# Antibody variants against a nuclear transport factor 2 family protein

The target is a nuclear transport factor 2 family protein from Chloroflexota, or possibly one domain of it. The binder is an antibody Fv made of VH and VL chains.

Target sequence: MTQTESVVQELLALDQERLQAMADNDVDTLNRILSDDLSYVHTSAAVDTKESFTSGIASGRLNYESIVSSNTAVRLYGDDTALVTGNADVRVNGNEFSLQFTDVYIKKDAGWQLVSWHATRLP

Starting design: VH: QVQLQQSGPRLVRPSQTLSLTCAISGDSDKTKAKYYSWIRQSPSRGLEWLGRTLLKIKWTNDYAVSVKSRITVNPDTSRNQFTLQLNSVTPEDTALYYCARRAKGYYILDIWGQGTLVTVSS VL: QSALTQPASVSGSPGQSITISCTGTSSDIGLRNFISWYQQHPDKAPKVLLYEVSKRPSGVSSRFSGSKSGNTASLTISGLQAEDQADYHCSSYVPFVGYVFGGGTKLTVL

The predicted pose of the binder on its target:
């Protein structure tokens, strides 16, 4: 496995871990993966920060009963910037829908962190 | 170490309600979401997932299409248990019934109860 | 009838390698990463062997390996041993549907 392929697999695994942490209400894992300057844009156009997102997970305002990605791909730009794109099937607070997303990860001293999630609802 | 202990009757008459309970011990971290399922197994159908519930907060339960009209899974967080109720049973509901927990961070059933063979017969 | 197709039985001799297939559709296998294998000995509950196609839980031998190609997931057991004689079940978590299972495969070690 090349160095580039290894980074791609690392980012795919990290993004899957983030989604699973949302479904498990695992705020500790989210605090590690989410950047302090996170912008989380929901399909409704509502925007959460890291603080309001993790608080929402903890309180049940954001209750991800299921969130499963598919057709995921990684694009690397330089050594410290990556996009993860894909689809997700979501059940949140009893509502089921599909979406298309773009994630932006930045590599920091402690590892890759999510700085942006932007999602569009699919019909 | 998490353990799931099942209880309930082993014989149910046709048209009645099958009712089973799964008690959870050793899994007392109530700050994290925990998903629990009922699965049954028969020689003709193999393993068949019936439904799940979240034992922390009452959520929309998720049931298999094949039993959705007849099934209820009820969490009881105060007693650390959950129940299966399957209405209007027929002999085709005869099976070995298991409760199981979803592993944190994965979509696998990592802890299973001991199994309860339920026979539906007159 | 099970959603995923497995052979009803396979057999092998000690030391051989065997492979058990699990075939579905793109929606339940091809597009999915949450594909698991369970081992079940007589009178026992299923135990997780593999998850996310090919990952092994702690304590599971490296003789067990998994892969996926197209709409088929595969469990391979190398260096077959007598204690591997059991039933093997594949499963997939399918959004909006739940867990789907194969019909199970009885492995006989001769």
């Amino acid at each position: 496995m090349t160095q580039t392929e290894s980074v791609v697999q690392e980012l795919l695994a990290l993004d899957q871990e983030r989604l699973q942490a949302m479904a498990d209400n695992d705020v500790d894992t989210l605090n590690r993966i989410l950047s302090d300057d996170l912008s989380y844009v929901h399909t409704s156009a509502a925007v959460d920060t890291k603080e309001s997102f993790t608080s929402g997970i903890a309180s049940g305002r954001l209750n991800y009963e299921s969130i499963v990605s598919s057709n995921t791909a990684v694009r690397l730009y330089g050594d410290d910037t990556a996009l993860v794109t894909g689809n997700a099937d979501v059940r949140v607070n009893g509502n089921e829908f599909s979406l298309q997303f773009t994630d932006v990860y930045i590599k920091k001293d402690a590892g890759w962190q999510l700085v942006s999630w932007h999602a569009t609802r699919l019909p | 170490q998490v353990q799931l202990q099942q209880s309930g009757p082993r014989l149910v008459r046709p048209s009645q309600t099958l009712s089973l309970t799964c008690a959870i011990s050793g899994d007392s971290d109530k700050t994290k979401a925990k998903y629990y399922s009922w699965i049954r197994q028969s020689p003709s159908r193999g393993l068949e997932w019936l439904g799940r519930t979240l034992l922390k907060i009452k959520w929309t339960n998720d049931y298999a299409v094949s039993v959705k009209s007849r099934i209820t899974v009820n969490p009881d967080t105060s007693r650390n248990q959950f129940t299966l109720q399957l209405n209007s049973v027929t002999p085709e509901d005869t099976a070995l019934y298991y409760c199981a927990r979803r592993a944190k961070g994965y979509y696998i059933l990592d802890i299973w109860g001991q199994g309860t063979l339920v026979t539906v017969s007159s | 009838q099970s959603a995923l197709t497995q052979p009803a039985s396979v057999s092998g001799s000690p030391g051989q390698s065997i492979t058990i297939s699990c075939t579905g559709t793109s929606s339940d296998i091809g597009l999915r990463n949450f594909i698991s294998w369970y081992q079940q000995h007589p009178d026992k509950a299923p135990k997780v062997l593999l998850y996310e196609v090919s990952k092994r839980p702690s304590g599971v031998s490296s003789r067990f390996s998994g892969s996926k190609s197209g709409n088929t997931a595969s469990l391979t057991i190398s260096g077959l041993q007598a204690e591997d004689q059991a039933d093997y079940h594949c499963s997939s978590y399918v959004p909006f549907v739940g867990y789907v299972f194969g019909g199970g495969t009885k492995l006989t070690v001769l």

The target site combines an acidic helix and loop (Asp24, Asp26, Asp28), nearby Gln16 and Gln20, and strands carrying Glu65 to Val68, Asp89 to Arg91, and Glu96 to Ser98. Numbering is sequential along each chain. All structures and binding effects in this series of variants are computed, not measured.

## Trial 1: VL F96Y

Q: VL Phe96 in CDR-L3 rests against target Asp89, Val90, Glu96 and Phe97. What does adding a hydroxyl do?

A: The replacement is predicted to be strongly deleterious, and the starting design remains the running best. No reliable binding pose emerges. The hydroxyl may crowd this patch or be costly to bury.

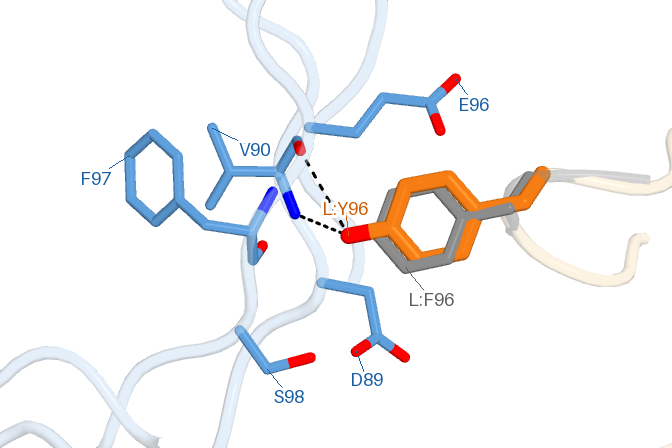
VL F96Y, with the old side chain gray, the new one orange, and target Asp89, Val90, Glu96, Phe97 and Ser98 blue. These views use one predicted model apiece and draw its polar contacts as dashes; the text follows the consensus of the predictions, so the two can differ.

## Trial 2: VH W59Y/G105S

Q: VH Trp59 in CDR-H2 has no consistent target contact, while the backbone of VH Gly105 in CDR-H3 hydrogen-bonds to target Asp24. How do tyrosine and serine compare?

A: Together they are predicted to be strongly deleterious. The antibody cannot be placed with confidence. Serine might disturb a backbone shape that suits glycine, though neither replacement is tested alone.

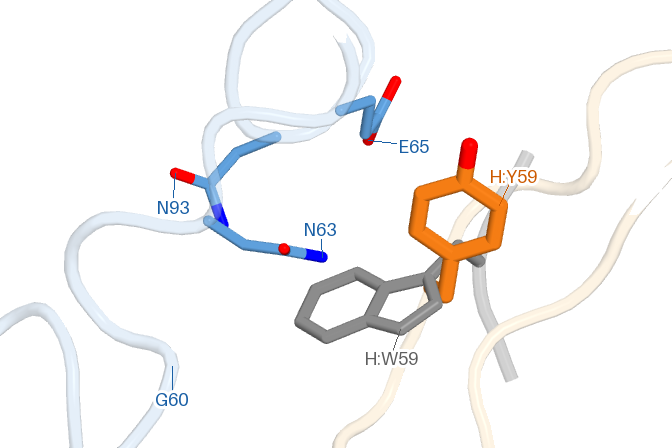
VH W59Y with target Gly60, Asn63, Glu65 and Asn93.

## Trial 3: VH T31S / VL F34Q

Q: VH Thr31 in CDR-H1 grazes target Asn25, and VL Phe34 in CDR-L1 lies against target Gln16 and Val68. What happens with serine and glutamine?

A: The predicted effect is strongly deleterious. VL Gln34 only brushes target Gln16. VH Lys56 gains hydrogen bonds to the target backbone, but VH Lys32 loses its salt bridge to target Asp26 and VH Asn61 its bond to target Arg91. Removing a nonpolar ring from Val68 may contribute.

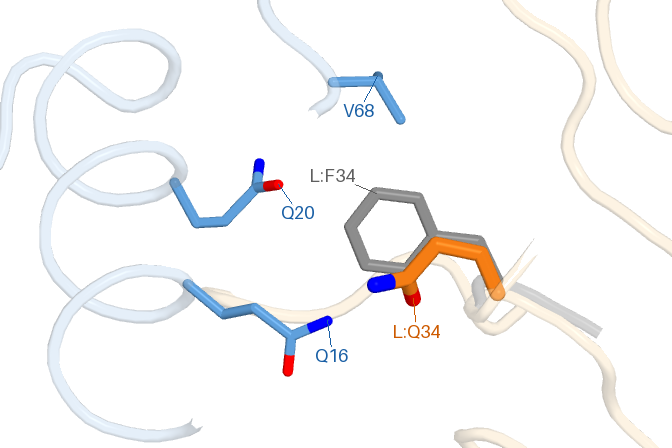
VL F34Q with target Gln16, Gln20 and Val68.

## Trial 4: VH Y35E / VL F34P

Q: VH Tyr35 in CDR-H1 hydrogen-bonds to the target backbone at Ala23, Tyr64 and Glu65. What if it becomes glutamate, while proline replaces VL Phe34 beside target Gln16 and Val68?

A: This pair is predicted to be deleterious. The antibody adopts a different pose, with VH Glu35 near target Asp24 and VL Pro34 just reaching target Ala13 and Glu17. Charge repulsion and lost aromatic packing could both matter.

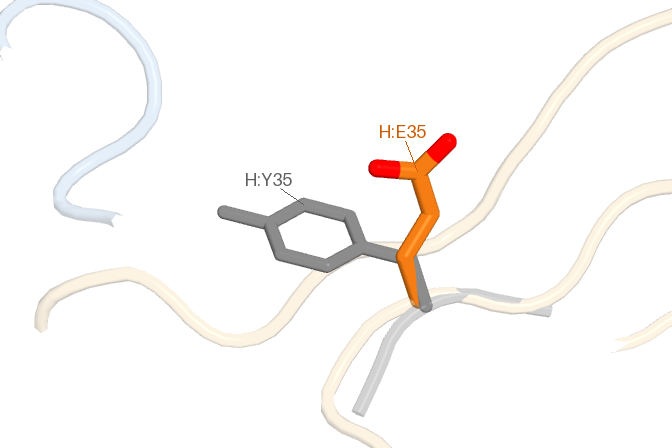
VH Y35E, with the old binder laid onto the new pose and no target residue close enough to draw.

## Trial 5: VH I57V/W59L

Q: Neither VH Ile57 nor VH Trp59, both in CDR-H2, touches the target consistently. Do the smaller valine and leucine make a difference?

A: They are predicted to be beneficial, and both enter the running best. VH Val57 still makes no steady contact, but VH Leu59 packs against target Glu65. VH Arg102 gains bonds to the target backbone at Ala23 and Glu65, as VH Tyr35 loses the former contact and VH Arg52 the latter. Leucine may fit beside the strand more easily, although its share of the gain is unknown.

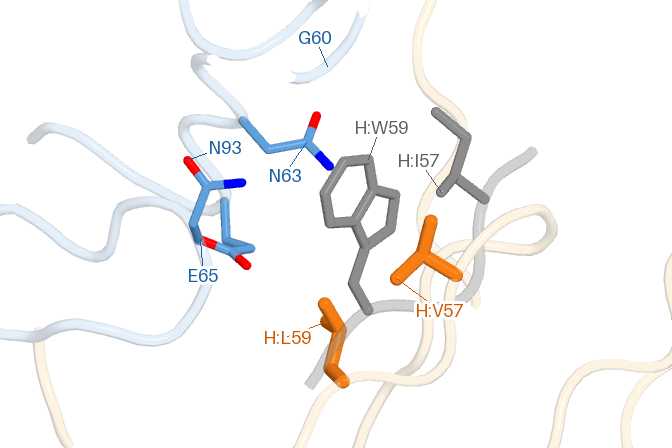
VH I57V/W59L with target Gly60, Asn63, Glu65 and Asn93.

## Trial 6: VH R52H / VL F96Y

Q: VH Arg52 in CDR-H2 now skims target Glu65, Ser66 and Arg91, while VL Phe96 covers target Asp89, Glu96 and Phe97. How do histidine and tyrosine fare?

A: Against the running best, they are predicted to be strongly deleterious, with no dependable pose. VL F96Y behaves similarly alone, so this says little about the histidine.

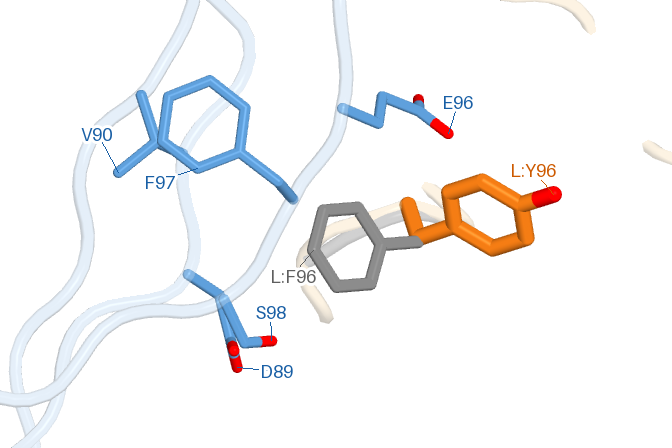
VL F96Y laid onto the earlier design's pose, with target Asp89, Val90, Glu96 and Phe97.

## Trial 7: VH R102K/I108L

Q: In CDR-H3, VH Arg102 forms a salt bridge with target Asp24 and bonds to the target backbone at Ala23 and Glu65. VH Ile108 has no regular contact. What follows from lysine and leucine?

A: The change is predicted to be beneficial, and both replacements are carried forward. VH Lys102 keeps the salt bridge and trades the backbone bonds for a hydrogen bond to target Gln20. VH Leu108 gains no steady contact. Elsewhere, VH Lys32 pairs with target Asp28 and VH Tyr35 bonds to target Asn63. Lysine's smaller charged tip may suit this spot, but the leucine could also help indirectly.

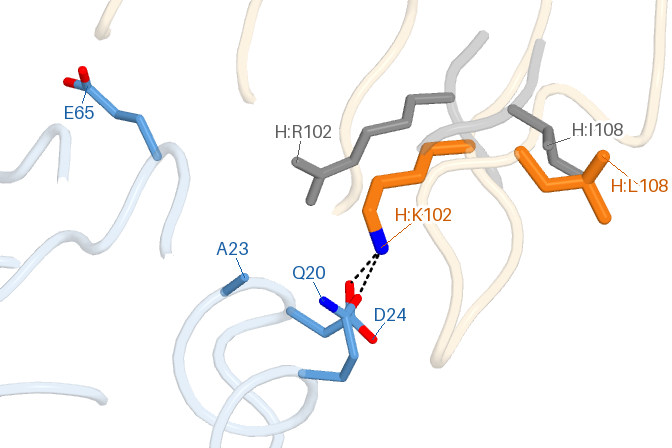
VH R102K/I108L with target Gln20, Ala23, Asp24 and Glu65.

## Trial 8: VH Y35I

Q: VH Tyr35 now hydrogen-bonds to target Asn63 and leans on target Glu65. What is the effect of a branched, nonpolar isoleucine?

A: It is predicted to be about neutral, so the running best keeps tyrosine. VH Ile35 only grazes target Ala23 and Asp24. Other contacts rearrange: VH Leu54 meets target Asn25, for example, while VH Asn61 loses its bond to target Arg91. Gains and losses may roughly cancel.

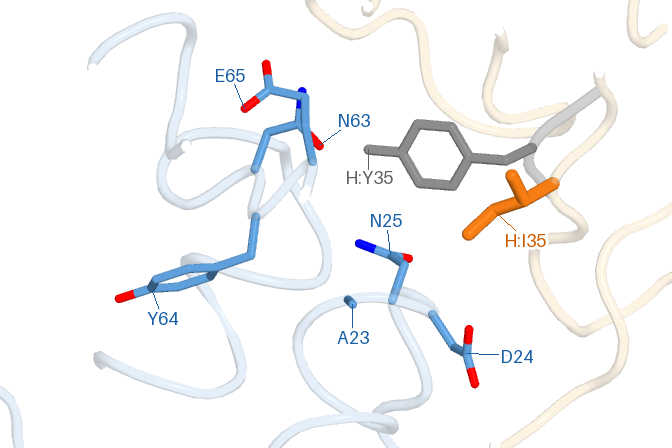
VH Y35I with target Ala23, Asp24, Asn63 and Glu65.

## Trial 9: VH Y35M

Q: What if flexible methionine replaces the same VH Tyr35, which contacts target Asn63 and Glu65?

A: Methionine is predicted to be beneficial and joins the running best. It packs against Glu65 without the Asn63 bond, and VH Thr60 gains a hydrogen bond to the backbone of target Gly94. An unbranched chain may preserve packing that isoleucine misses while fitting more easily than tyrosine.

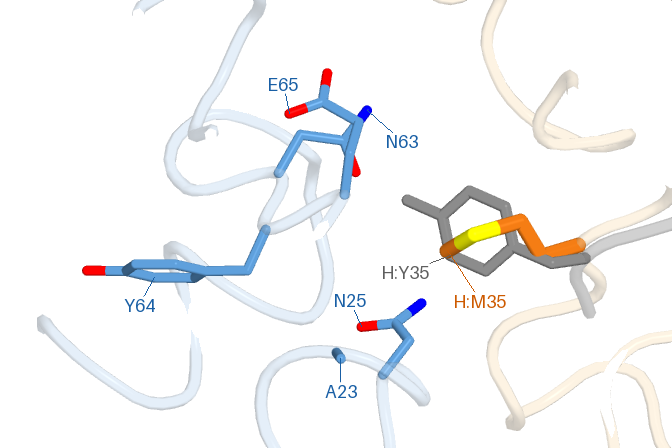
VH Y35M with target Ala23, Asn63, Tyr64 and Glu65.

## Trial 10: VH T31L/R52Y

Q: VH Thr31 now lacks a steady contact, and VH Arg52 lightly touches target Glu65, Ser66 and Arg91. What do leucine and tyrosine bring?

A: The combination is predicted to be deleterious. VH Tyr52 hydrogen-bonds to Glu65, while VH Leu31 finds no steady partner. VH Leu54 and Lys56 gain contacts, but VH Met35 loses target Glu65 and VH Thr60 its bond to target Gly94. The new contacts apparently do not repay those displaced.

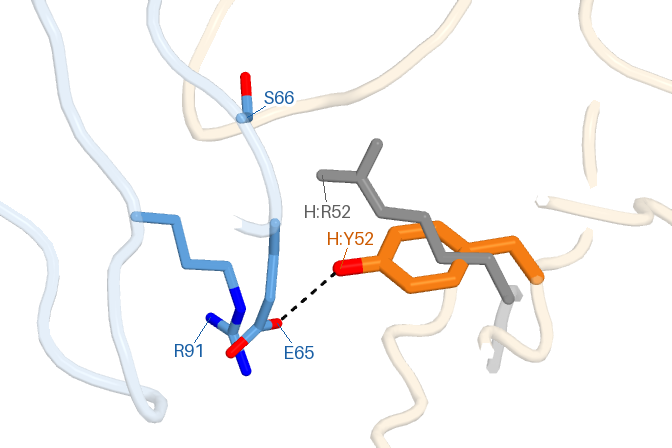
VH R52Y with target Glu65, Ser66 and Arg91.

## Trial 11: VL F34H/F96L

Q: VL Phe34 sits on target Val68, and VL Phe96 on target Asp89, Glu96 and Phe97. How does the design respond to histidine and leucine?

A: The pair is predicted to be strongly deleterious, and the pose becomes uncertain. Histidine is more polar and leucine lacks a flat ring, so either could disrupt packing on the strands.

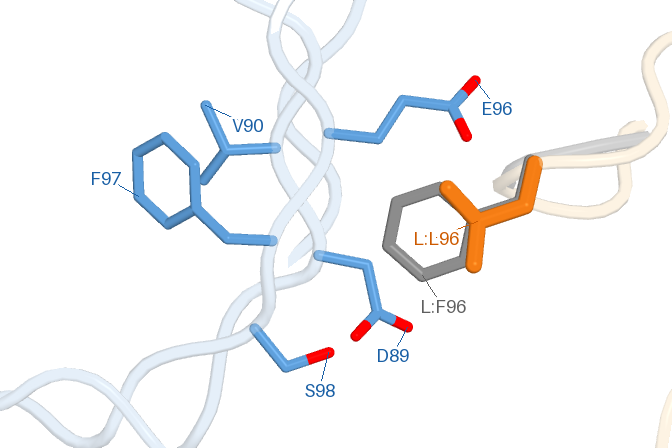
VL F96L overlaid on the earlier design's pose, with target Asp89, Val90, Glu96 and Phe97.

## Trial 12: VH R52N/K104R

Q: VH Arg52 brushes target Glu65, Ser66 and Arg91, while VH Lys104 in CDR-H3 forms a salt bridge with target Asp26. What happens with asparagine and arginine, respectively?

A: A strongly deleterious effect is predicted. Without a trustworthy pose, contacts cannot explain it. Losing a positive charge near this acidic site is one possibility, and a bulkier group beside Asp26 is another.

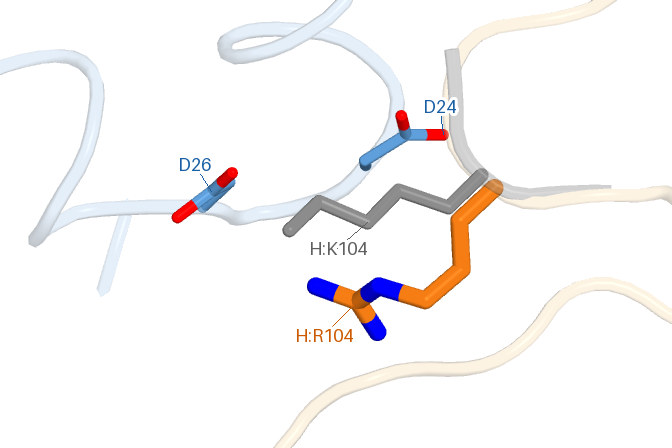
VH K104R laid onto the earlier design's pose, with target Asp24 and Asp26.

## Trial 13: VH T60E/K104R

Q: VH Thr60 in CDR-H2 touches target Gly94 and bonds to its backbone. What if it becomes glutamate, while arginine replaces VH Lys104 opposite target Asp26?

A: These replacements are predicted to be strongly deleterious. VH Arg104 keeps the salt bridge, but the pose shifts, VH Glu60 has no stable contact, and VH Asn61 loses its bond to target Arg91. Glutamate may dislodge CDR-H2, though arginine, also present in trial 12, could contribute.

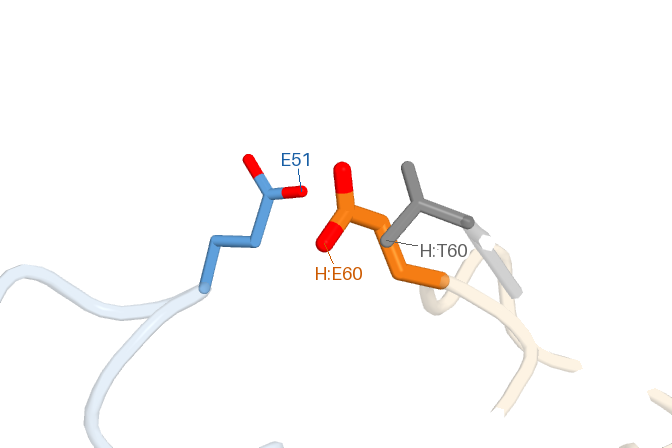
VH T60E with target Glu51, the old binder laid onto the new pose.

## Trial 14: VH Y106S / VL F96L

Q: VH Tyr106 in CDR-H3 bonds through its backbone to target Gln20, and VL Phe96 lies against target Asp89, Glu96 and Phe97. What comes of serine and leucine?

A: The variant is predicted to be strongly deleterious and has no well-defined pose. Serine could in principle keep a backbone bond, which casts suspicion on VL F96L, but the tyrosine ring may also support its loop.

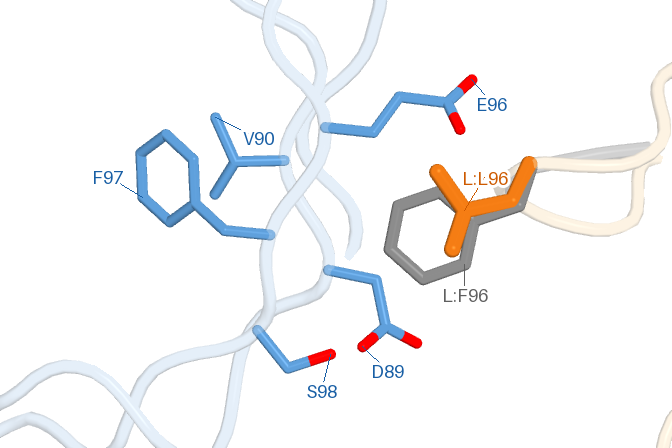
VL F96L placed on the earlier design's pose, with target Asp89, Glu96, Phe97 and Ser98.

## Trial 15: VH Y107H

Q: VH Tyr107 in CDR-H3 packs against target Gln20, Ser66 and Val68 and hydrogen-bonds to the backbone of target Ile67. How does histidine compare?

A: On its own, it is predicted to be strongly deleterious, leaving no convincing pose. Histidine is probably too short and polar to reproduce tyrosine's contacts with both helix and strand.

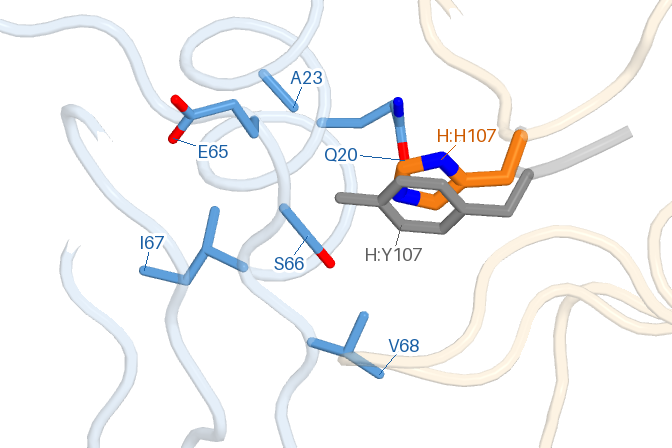
VH Y107H with target Gln20, Ser66, Ile67 and Val68.

## The overall best: VH Y35M/I57V/W59L/R102K/I108L

The design from trial 9 ranks highest. Relative to the start, its replacements together are predicted to be strongly beneficial, and its modelled interface is confident.

Final design: VH: QVQLQQSGPRLVRPSQTLSLTCAISGDSDKTKAKMYSWIRQSPSRGLEWLGRTLLKVKLTNDYAVSVKSRITVNPDTSRNQFTLQLNSVTPEDTALYYCARKAKGYYLLDIWGQGTLVTVSS VL: QSALTQPASVSGSPGQSITISCTGTSSDIGLRNFISWYQQHPDKAPKVLLYEVSKRPSGVSSRFSGSKSGNTASLTISGLQAEDQADYHCSSYVPFVGYVFGGGTKLTVL

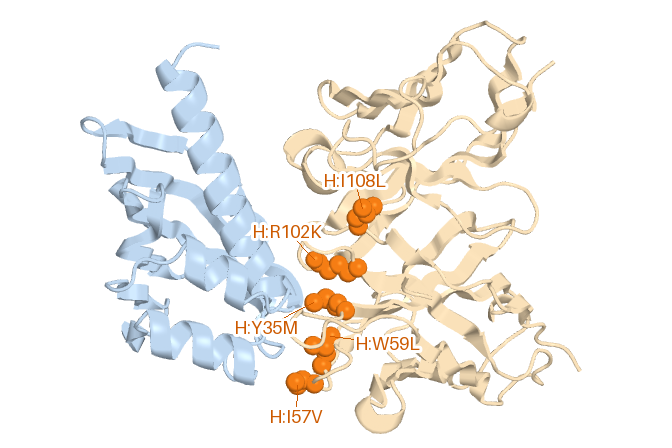
The final complex, with the target pale blue, the binder pale orange, and side chains that differ from the start as orange spheres.

## What this target wants from a binder

The predictions favor aromatic side chains on the strands. Single replacements give the clearest evidence, supporting tyrosine at VH 107 between target Gln20 and Val68, and phenylalanine at VL 96 against target Asp89, Glu96 and Phe97. VL Phe34 on target Val68 also appears preferred, though it is only changed in pairs. VL Tyr93 and Pro95 add packing there but are untested.

At the acidic helix and loop, the favored design presents positive charge: VH Lys102 to target Asp24, and VH Lys32 and Lys104 to target Asp26. Beside target Glu65 it uses nonaromatic, nonpolar VH Met35 and Leu59, of which only the methionine is tested alone. VH Thr60 meets target Gly94, while VH Asn61 and Asp62 engage target Arg91.

The predictions argue against adding a hydroxyl at VL 96 or putting histidine at VH 107. Less directly, paired replacements disfavor glutamate at VH 35 or 60, leucine at VL 96, and replacing VH Arg52, Lys104 or Gly105. Overall, they favor keeping the aromatic contacts and salt bridges while trimming selected bulky side chains around them.